The target is a CENP-V/GFA domain-containing protein from Pseudomonadota: MPAPLSGSCLCGAIRYTIGAPVTELRACHCKHCQKSSGAGGSVNAMMPSSAFTITQGTPKRFDVKADSGRSLCRYFCVDCGSPIYSHRATTPETVSVRIGTVDNAGDMKITGNIWTRSARPWATIGPETKQFPGQPDAPPAR

The starting binder is a nanobody (VHH): QVQLVETGGGLVQPGGSLRLSCTASGFDFSDFFMTWYRQAPGKQRELVAVIDGYDGYTNYTDSVRGRFTISRDNTKNMVYLQMNSLKPEDTAVYYCNVLLHRSWGQGTQVTVSS

The predicted pose of the binder on its target:
Amino acid sequence: MPAPLSGSCLCGAIRYTIGAPVTELRACHCKHCQKSSGAGGSVNAMMPSSAFTITQGTPKRFDVKADSGRSLCRYFCVDCGSPIYSHRATTPETVSVRIGTVDNAGDMKITGNIWTRSARPWATIGPETKQFPGQPDAPPAR
Amino acid sequence: QVQLVETGGGLVQPGGSLRLSCTASGFDFSDFFMTWYRQAPGKQRELVAVIDGYDGYTNYTDSVRGRFTISRDNTKNMVYLQMNSLKPEDTAVYYCNVLLHRSWGQGTQVTVSS
């Protein structure tokens, strides 16, 4: 999907733009993503923080601690609950956008599935996608 | 609504120091990573430094690492940039911001020349 893209939470209090093309999405099936979405996992677009801009509102932060003591910083709309984005506390220059909040998905598709070992019985995982039982080796970077 | 006011810029000789300040309002300050950006004439705005509001974790672009120090005071909603060993290539308008937000203040001019 060509840039620029826009998105929002359910109630419209939080709005954003994406200044880079998005076509490839990653589904995460880990237990944290199951609980944070309520939908068996999350679908995310990874991008440099320079490509993602909050244009309206200020989301609320909730951290999920890793065993190492540094956290995944998750941001959501306090008014309607929509998750918007997250980033690792140690790599704020890369953001994971909850792409289900985007206004127009166009030709976006899931190309990778991570944490498949904890996928719910109802999960649909395309056989053509890259599949990882846990976390992939290299972090996304642009 | 996010509001940001930068101060502390000025004219300084190479090798000198300046301390920039940023007053932030209109959001839950401690929840957010705060940033300093700079924009030299004819160049794109570039990230200089970032600081976490929860534990003070910091990171810097390579060209300023070891010379610049970002800090914050959550009780005053203030962000600082201590700039040491200034070079002519540090000449720019400096902006503070909330990570991932587009609300820019007026910035503060830093000029390093002999």

The site is a patch of target strands carrying Phe52 to Thr55, Lys60, Arg61, Cys73, Tyr75, Tyr85 and His87, bordered by loop residues such as Thr58, Pro59 and Pro92. All three of the nanobody's CDR loops reach it. Numbering runs sequentially along each chain, without an antibody scheme.

Nothing here is measured: every structure and every effect is a prediction. Each trial alters the reference, meaning the best design so far, and is compared with it. Changed residues always belong to the binder.

Trial 1 puts glutamate in place of Asp31 in CDR1, and predicted affinity decreases sharply. The aspartate forms a salt bridge with target Lys60, while its backbone hydrogen-bonds to target Arg61 and Tyr75. With glutamate, the complex cannot be modelled reliably. The charge is unchanged, so the longer side chain is the likely difficulty.

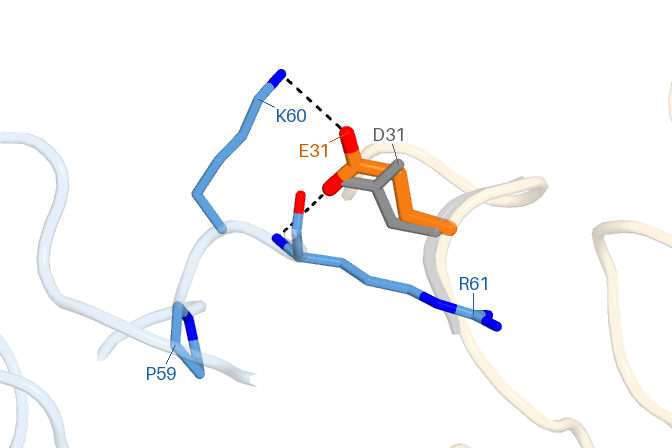
Glutamate (orange) in place of Asp31 (gray), with target Pro59, Lys60 and Arg61 in blue. In every panel, a dashed line is a polar contact in that particular model; the text goes by what most predictions agree on, which may be fewer bonds.

Trial 2 tries valine in place of Asp31, with a large decrease in predicted affinity. Again no dependable binding geometry emerges. Valine is compact but cannot pair with target Lys60, and its branching may disturb the backbone hydrogen bonds.

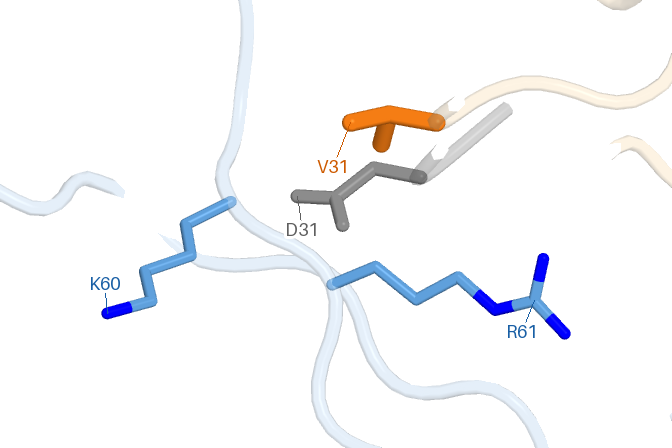
Valine in place of Asp31, beside target Lys60 and Arg61.

Trial 3 combines tryptophan in place of Asp52, histidine in place of Tyr57 and glutamine in place of Arg102. Predicted affinity decreases steeply. In the reference, CDR2's Asp52 forms a salt bridge with target Arg61, its neighbour Tyr57 hydrogen-bonds to the backbone of target Thr90, and CDR3's Arg102 rests against target Thr53. The variant's placement is uncertain, and no single change can be blamed.

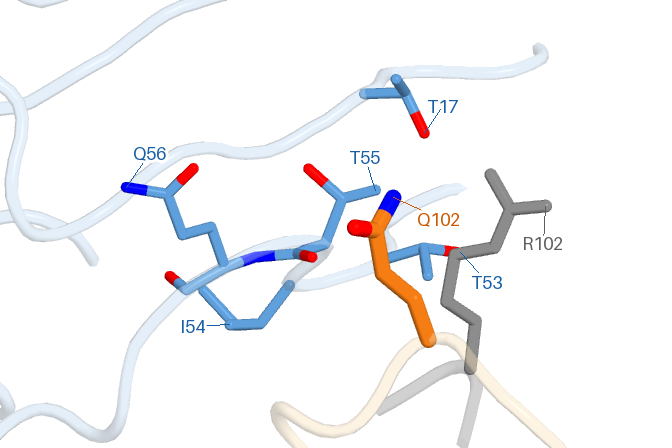
Glutamine in place of Arg102, overlaid on the reference pose near target Thr53, Ile54 and Thr55.

Trial 4 uses threonine in place of Asp52 alone, and predicted affinity decreases greatly. Threonine is similar in size and still polar, but has no charge to offer target Arg61. The model no longer settles on a binding mode, which suggests that this salt bridge helps position the nanobody.

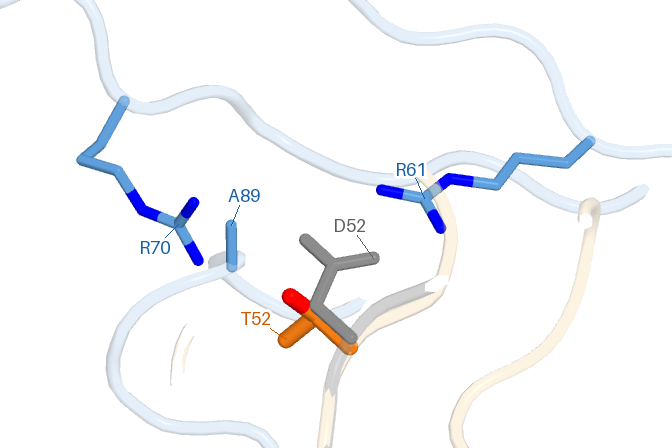
Threonine in place of Asp52, overlaid on the reference pose near target Arg61, Arg70 and Ala89.

With serine in place of Asp55 in trial 5, predicted affinity increases. Neither residue keeps up a contact with the target, so contacts do not explain the gain. An indirect effect on the shape or charge of CDR2 is possible. Ser55 becomes part of the reference.

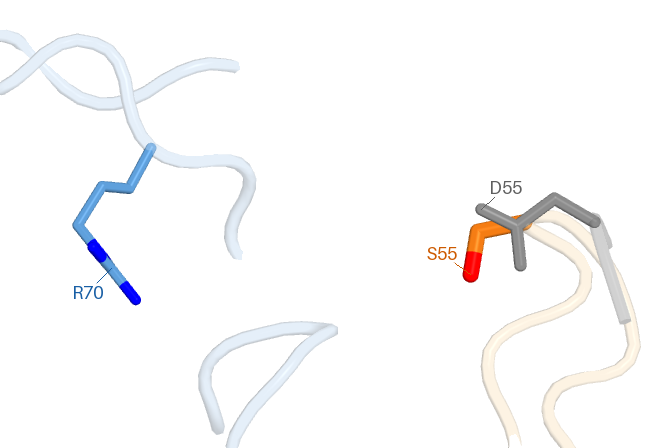
Serine in place of Asp55, with target Arg70.

Trial 6 brings histidine in place of Phe32 in CDR1, and predicted affinity increases. The phenylalanine lies against target Thr58, Pro59 and Tyr75. Histidine gives up Thr58, stays against Pro59 and Tyr75, and adds a hydrogen bond to the Pro59 backbone. Binder Leu100 also gains contact with target Val95. A flat ring with polar nitrogens seems to suit a spot that offers both a ring surface and a backbone partner. His32 is carried forward.

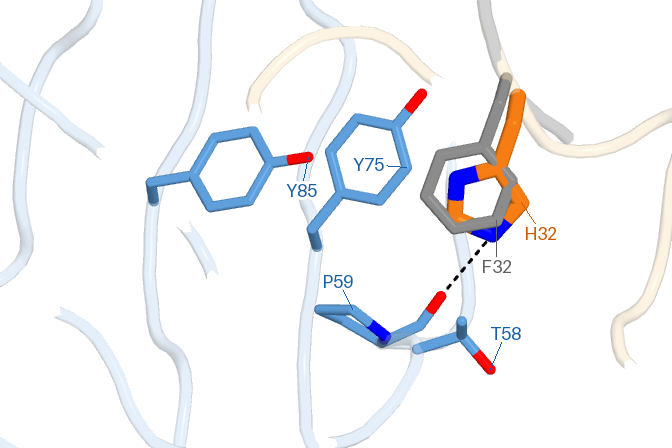
Histidine in place of Phe32, among target Thr58, Pro59, Tyr75 and Tyr85.

In trial 7, serine in place of Asp31 decreases predicted affinity. Serine keeps a backbone hydrogen bond to target Arg61 but loses the links to target Lys60 and Tyr75. Its neighbours are affected too: binder Asp28 loses its own salt bridge to Lys60, and His32 loses its hydrogen bond to target Pro59, despite some new packing nearby. Taken with glutamate and valine, this suggests that position 31 needs both a short side chain and a negative charge.

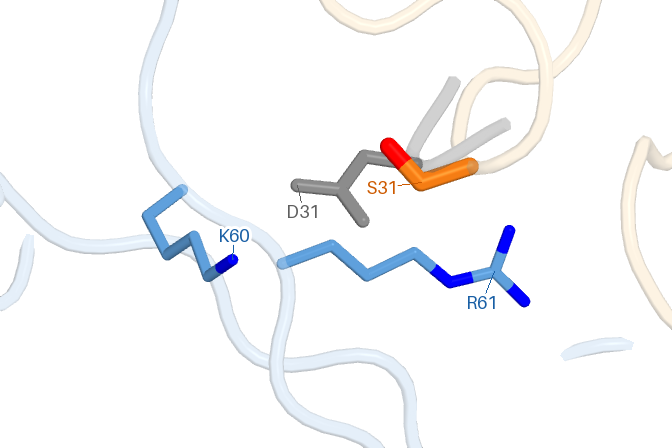
Serine in place of Asp31, beside target Lys60 and Arg61.

Trial 8 sets proline in place of Leu99 in CDR3, and the result is a large decrease in predicted affinity. The leucine only grazes target His87 and Pro92, yet the variant cannot be placed with any certainty. Proline restricts the backbone and may distort the loop that presents binder Leu100.

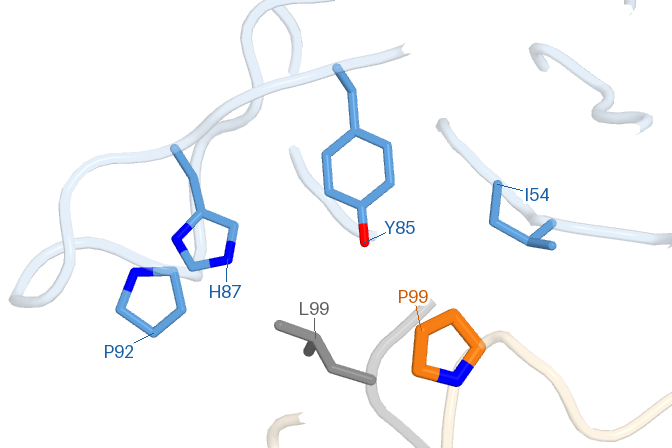
Proline in place of Leu99, overlaid on the reference pose near target Tyr85, His87 and Pro92.

Trial 9 has phenylalanine in place of Asp52. Predicted affinity decreases sharply, and the modelled complex is unreliable. A large nonpolar ring fares as poorly as the small polar threonine, pointing to what both lack: a charge to pair with target Arg61.

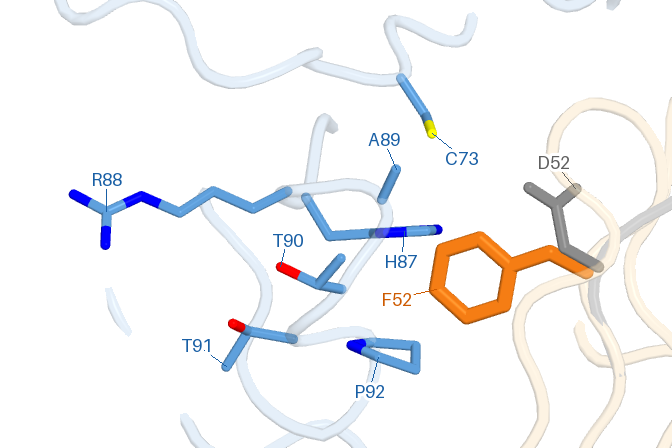
Phenylalanine in place of Asp52, overlaid on the reference pose near target His87, Ala89 and Pro92.

For trial 10, the changes are aspartate in place of Phe33, arginine in place of Tyr54 and serine in place of Tyr57. Predicted affinity decreases greatly, and no clear binding mode remains. In the reference, Phe33 sits among target Cys73, His87, Ala89 and Pro92, Tyr54 lies against target Arg61 and Asp63, and Tyr57 covers target Thr90 and Pro92. Putting a charge into the largely nonpolar surroundings of Phe33 is plausibly costly, but three rings disappear together and their effects cannot be separated.

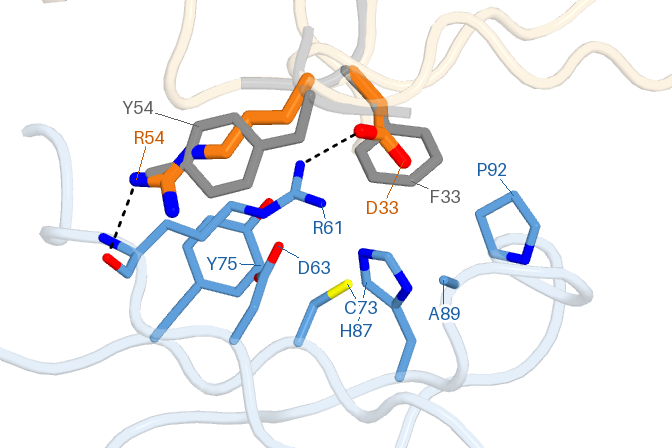
Aspartate in place of Phe33 and arginine in place of Tyr54, with target Arg61, Asp63, Cys73, His87 and Pro92.

Valine in place of Leu99, in trial 11, decreases predicted affinity by a wide margin. The shorter side chain loses leucine's light touch on target His87 and Pro92, while binder His32 gains contact with target Thr58. So small a loss hardly explains the outcome. As with proline, the cause may lie in how this position shapes CDR3.

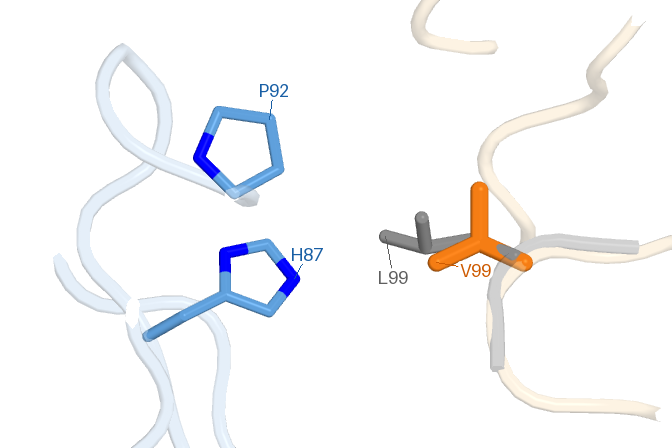
Valine in place of Leu99, near target His87 and Pro92.

Trial 12 introduces tryptophan in place of Phe27, valine in place of Tyr54 and aspartate in place of Leu100, and predicted affinity decreases steeply. Trp27 still meets target Thr58, and Val54 keeps target Arg61 but loses Asp63. Leu100 occupies a mostly hydrophobic pocket of target Ser49, Phe52, Tyr85 and Val95. Aspartate there keeps the backbone pairing with target Ile54 and hydrogen-bonds to Tyr85, but loses Ser49 and Val95. The nanobody settles differently, and both Asp28 and Asp31 lose their salt bridges to target Lys60. Burying a charge is a likely cost, though this trial does not isolate it.

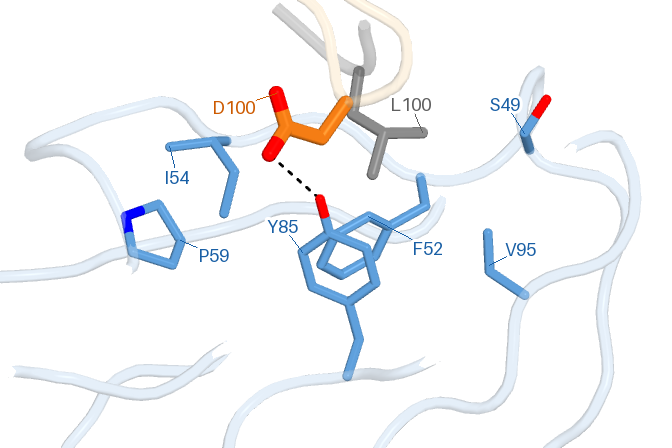
Aspartate in place of Leu100, among target Ser49, Phe52, Ile54, Tyr85 and Val95.

Trial 13 joins asparagine in place of Ser30, serine in place of Tyr54 and asparagine in place of Arg102. Predicted affinity increases. Position 30 merely brushes target Arg61 before and after, and Ser54 has only faint contact with target Arg61 and Asp63. Arg102, which in this reference hydrogen-bonds to target Thr53 and the backbones of Ser49 and Phe52, gives way to an asparagine that simply rests on Thr53. Binder Tyr57 also loses its hydrogen bond to target Thr90. These losses do not account for the gain, and no one change can be credited. All three enter the reference.

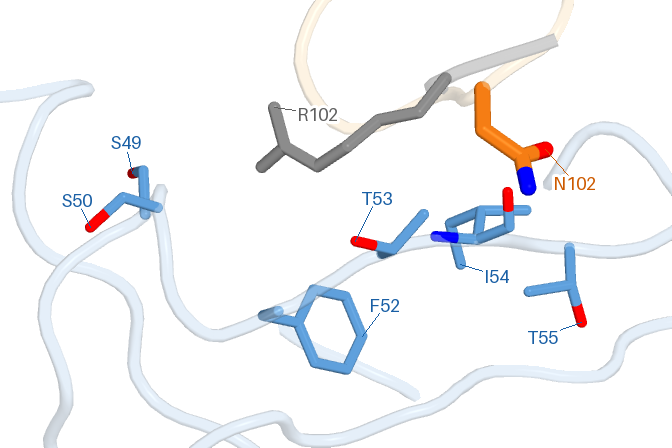
Asparagine in place of Arg102, near target Ser49, Phe52 and Thr53.

Trial 14 tests tryptophan in place of Leu100, and predicted affinity decreases greatly. Tryptophan keeps leucine's contacts, reaches target His87 and hydrogen-bonds to target Ser49, while binder Asn102 gains a backbone bond with target Ile54. However, binder Phe33 loses touch with target Cys73. The large ring may overfill the pocket and impair the fit nearby, so added contacts need not mean a better design.

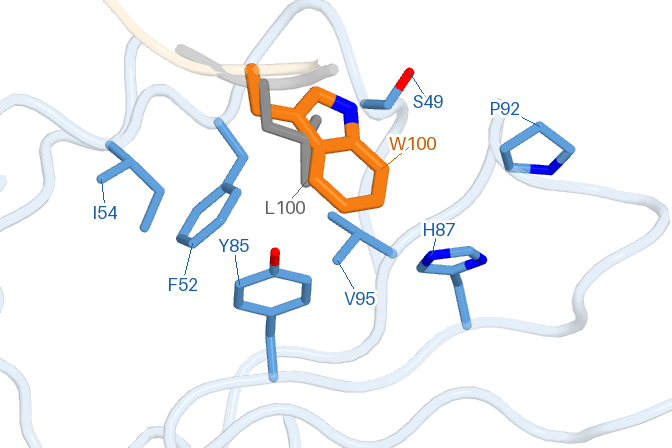
Tryptophan in place of Leu100, among target Ser49, Phe52, Tyr85, His87 and Val95.

With histidine in place of Asn30, methionine in place of Phe33 and phenylalanine in place of Asp52, trial 15 shows a large decrease in predicted affinity. No trustworthy complex is obtained. Phe52 in the binder, which removes the salt bridge to target Arg61, had this effect alone in trial 9, so little can be learned about the other two changes.

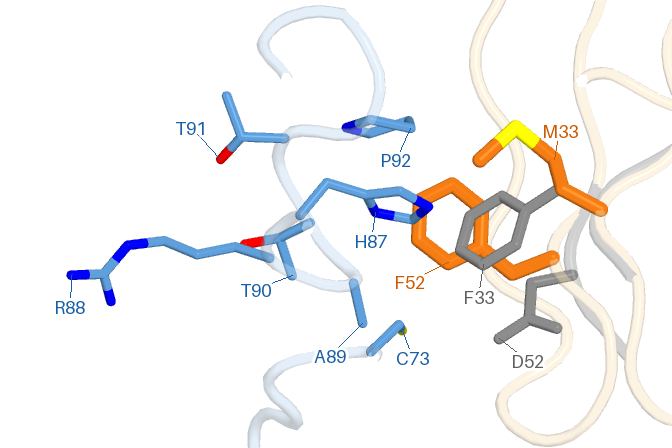
Methionine in place of Phe33 and phenylalanine in place of Asp52, overlaid on the reference pose near target Cys73, His87, Ala89 and Pro92.

Trial 16 takes histidine in place of Tyr57 on its own, and predicted affinity decreases. Tyrosine spans target Thr90 and Pro92. Histidine restores a hydrogen bond to the Thr90 backbone but no longer reaches Pro92. Covering the proline with a larger ring appears to be worth more than that bond.

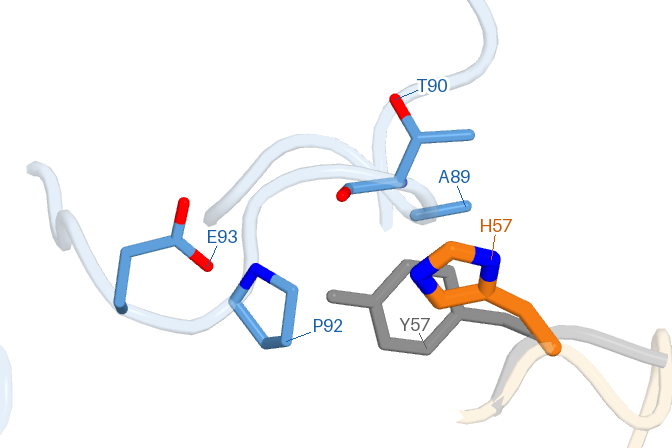
Histidine in place of Tyr57, beside target Thr90 and Pro92.

Leucine in place of Ser54, in trial 17, leaves predicted affinity essentially unchanged. Leucine leans on target Arg61, where serine only skims Arg61 and Asp63. The extra packing brings no evident benefit, and the reference keeps Ser54.

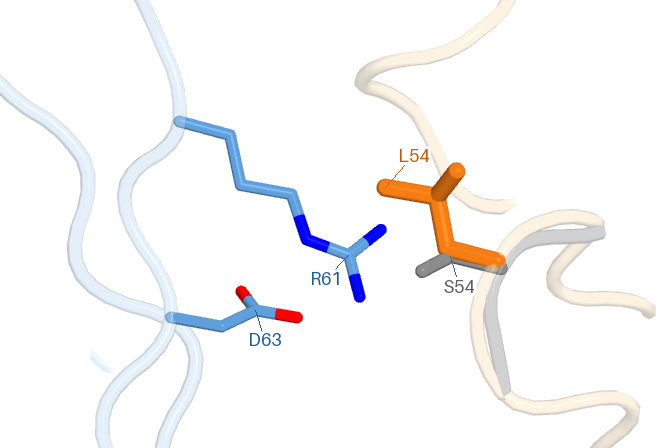
Leucine in place of Ser54, near target Arg61 and Asp63.

Trial 18 places tryptophan in place of Phe33, and predicted affinity decreases sharply. The new ring still meets target His87, Ala89 and Pro92 but loses Cys73. It is probably too broad to sit where phenylalanine does.

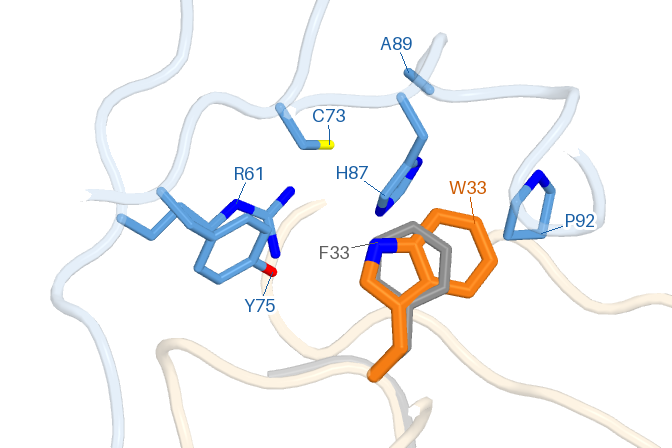
Tryptophan in place of Phe33, among target Cys73, His87, Ala89 and Pro92.

The best design overall is the one from trial 13: QVQLVETGGGLVQPGGSLRLSCTASGFDFNDHFMTWYRQAPGKQRELVAVIDGSSGYTNYTDSVRGRFTISRDNTKNMVYLQMNSLKPEDTAVYYCNVLLHNSWGQGTQVTVSS

It differs from the start by Asn30, His32, Ser54, Ser55 and Asn102. Its predicted affinity is much higher, and its interface is modelled with confidence.

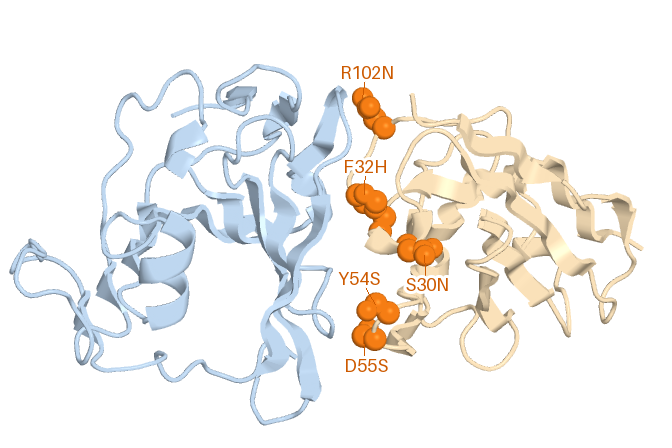
The final complex, with the target in pale blue, the binder in pale orange and the side chains that differ from the start as orange spheres.

Against this target, the predictions favor short acidic side chains facing the basic pair: binder Asp31, accompanied by Asp28, at target Lys60, and binder Asp52 at target Arg61. They favor fitted nonpolar residues elsewhere, with Phe33 among target Cys73, His87, Ala89 and Pro92, and Leu100 in the pocket by target Phe52, Tyr85 and Val95, its backbone paired with target Ile54. Position 32 does better with a polar ring that can bond to the backbone of target Pro59, and position 57 with a tyrosine that reaches target Pro92. Leucine is preferred at 99 despite its slight contact.

The predictions argue against lengthening or neutralizing Asp31, neutralizing Asp52, enlarging Phe33 or Leu100 to tryptophan, and using proline or valine at 99. There is more freedom at the edges, where the best design has modest, neutral, polar residues at binder positions 30, 54, 55 and 102.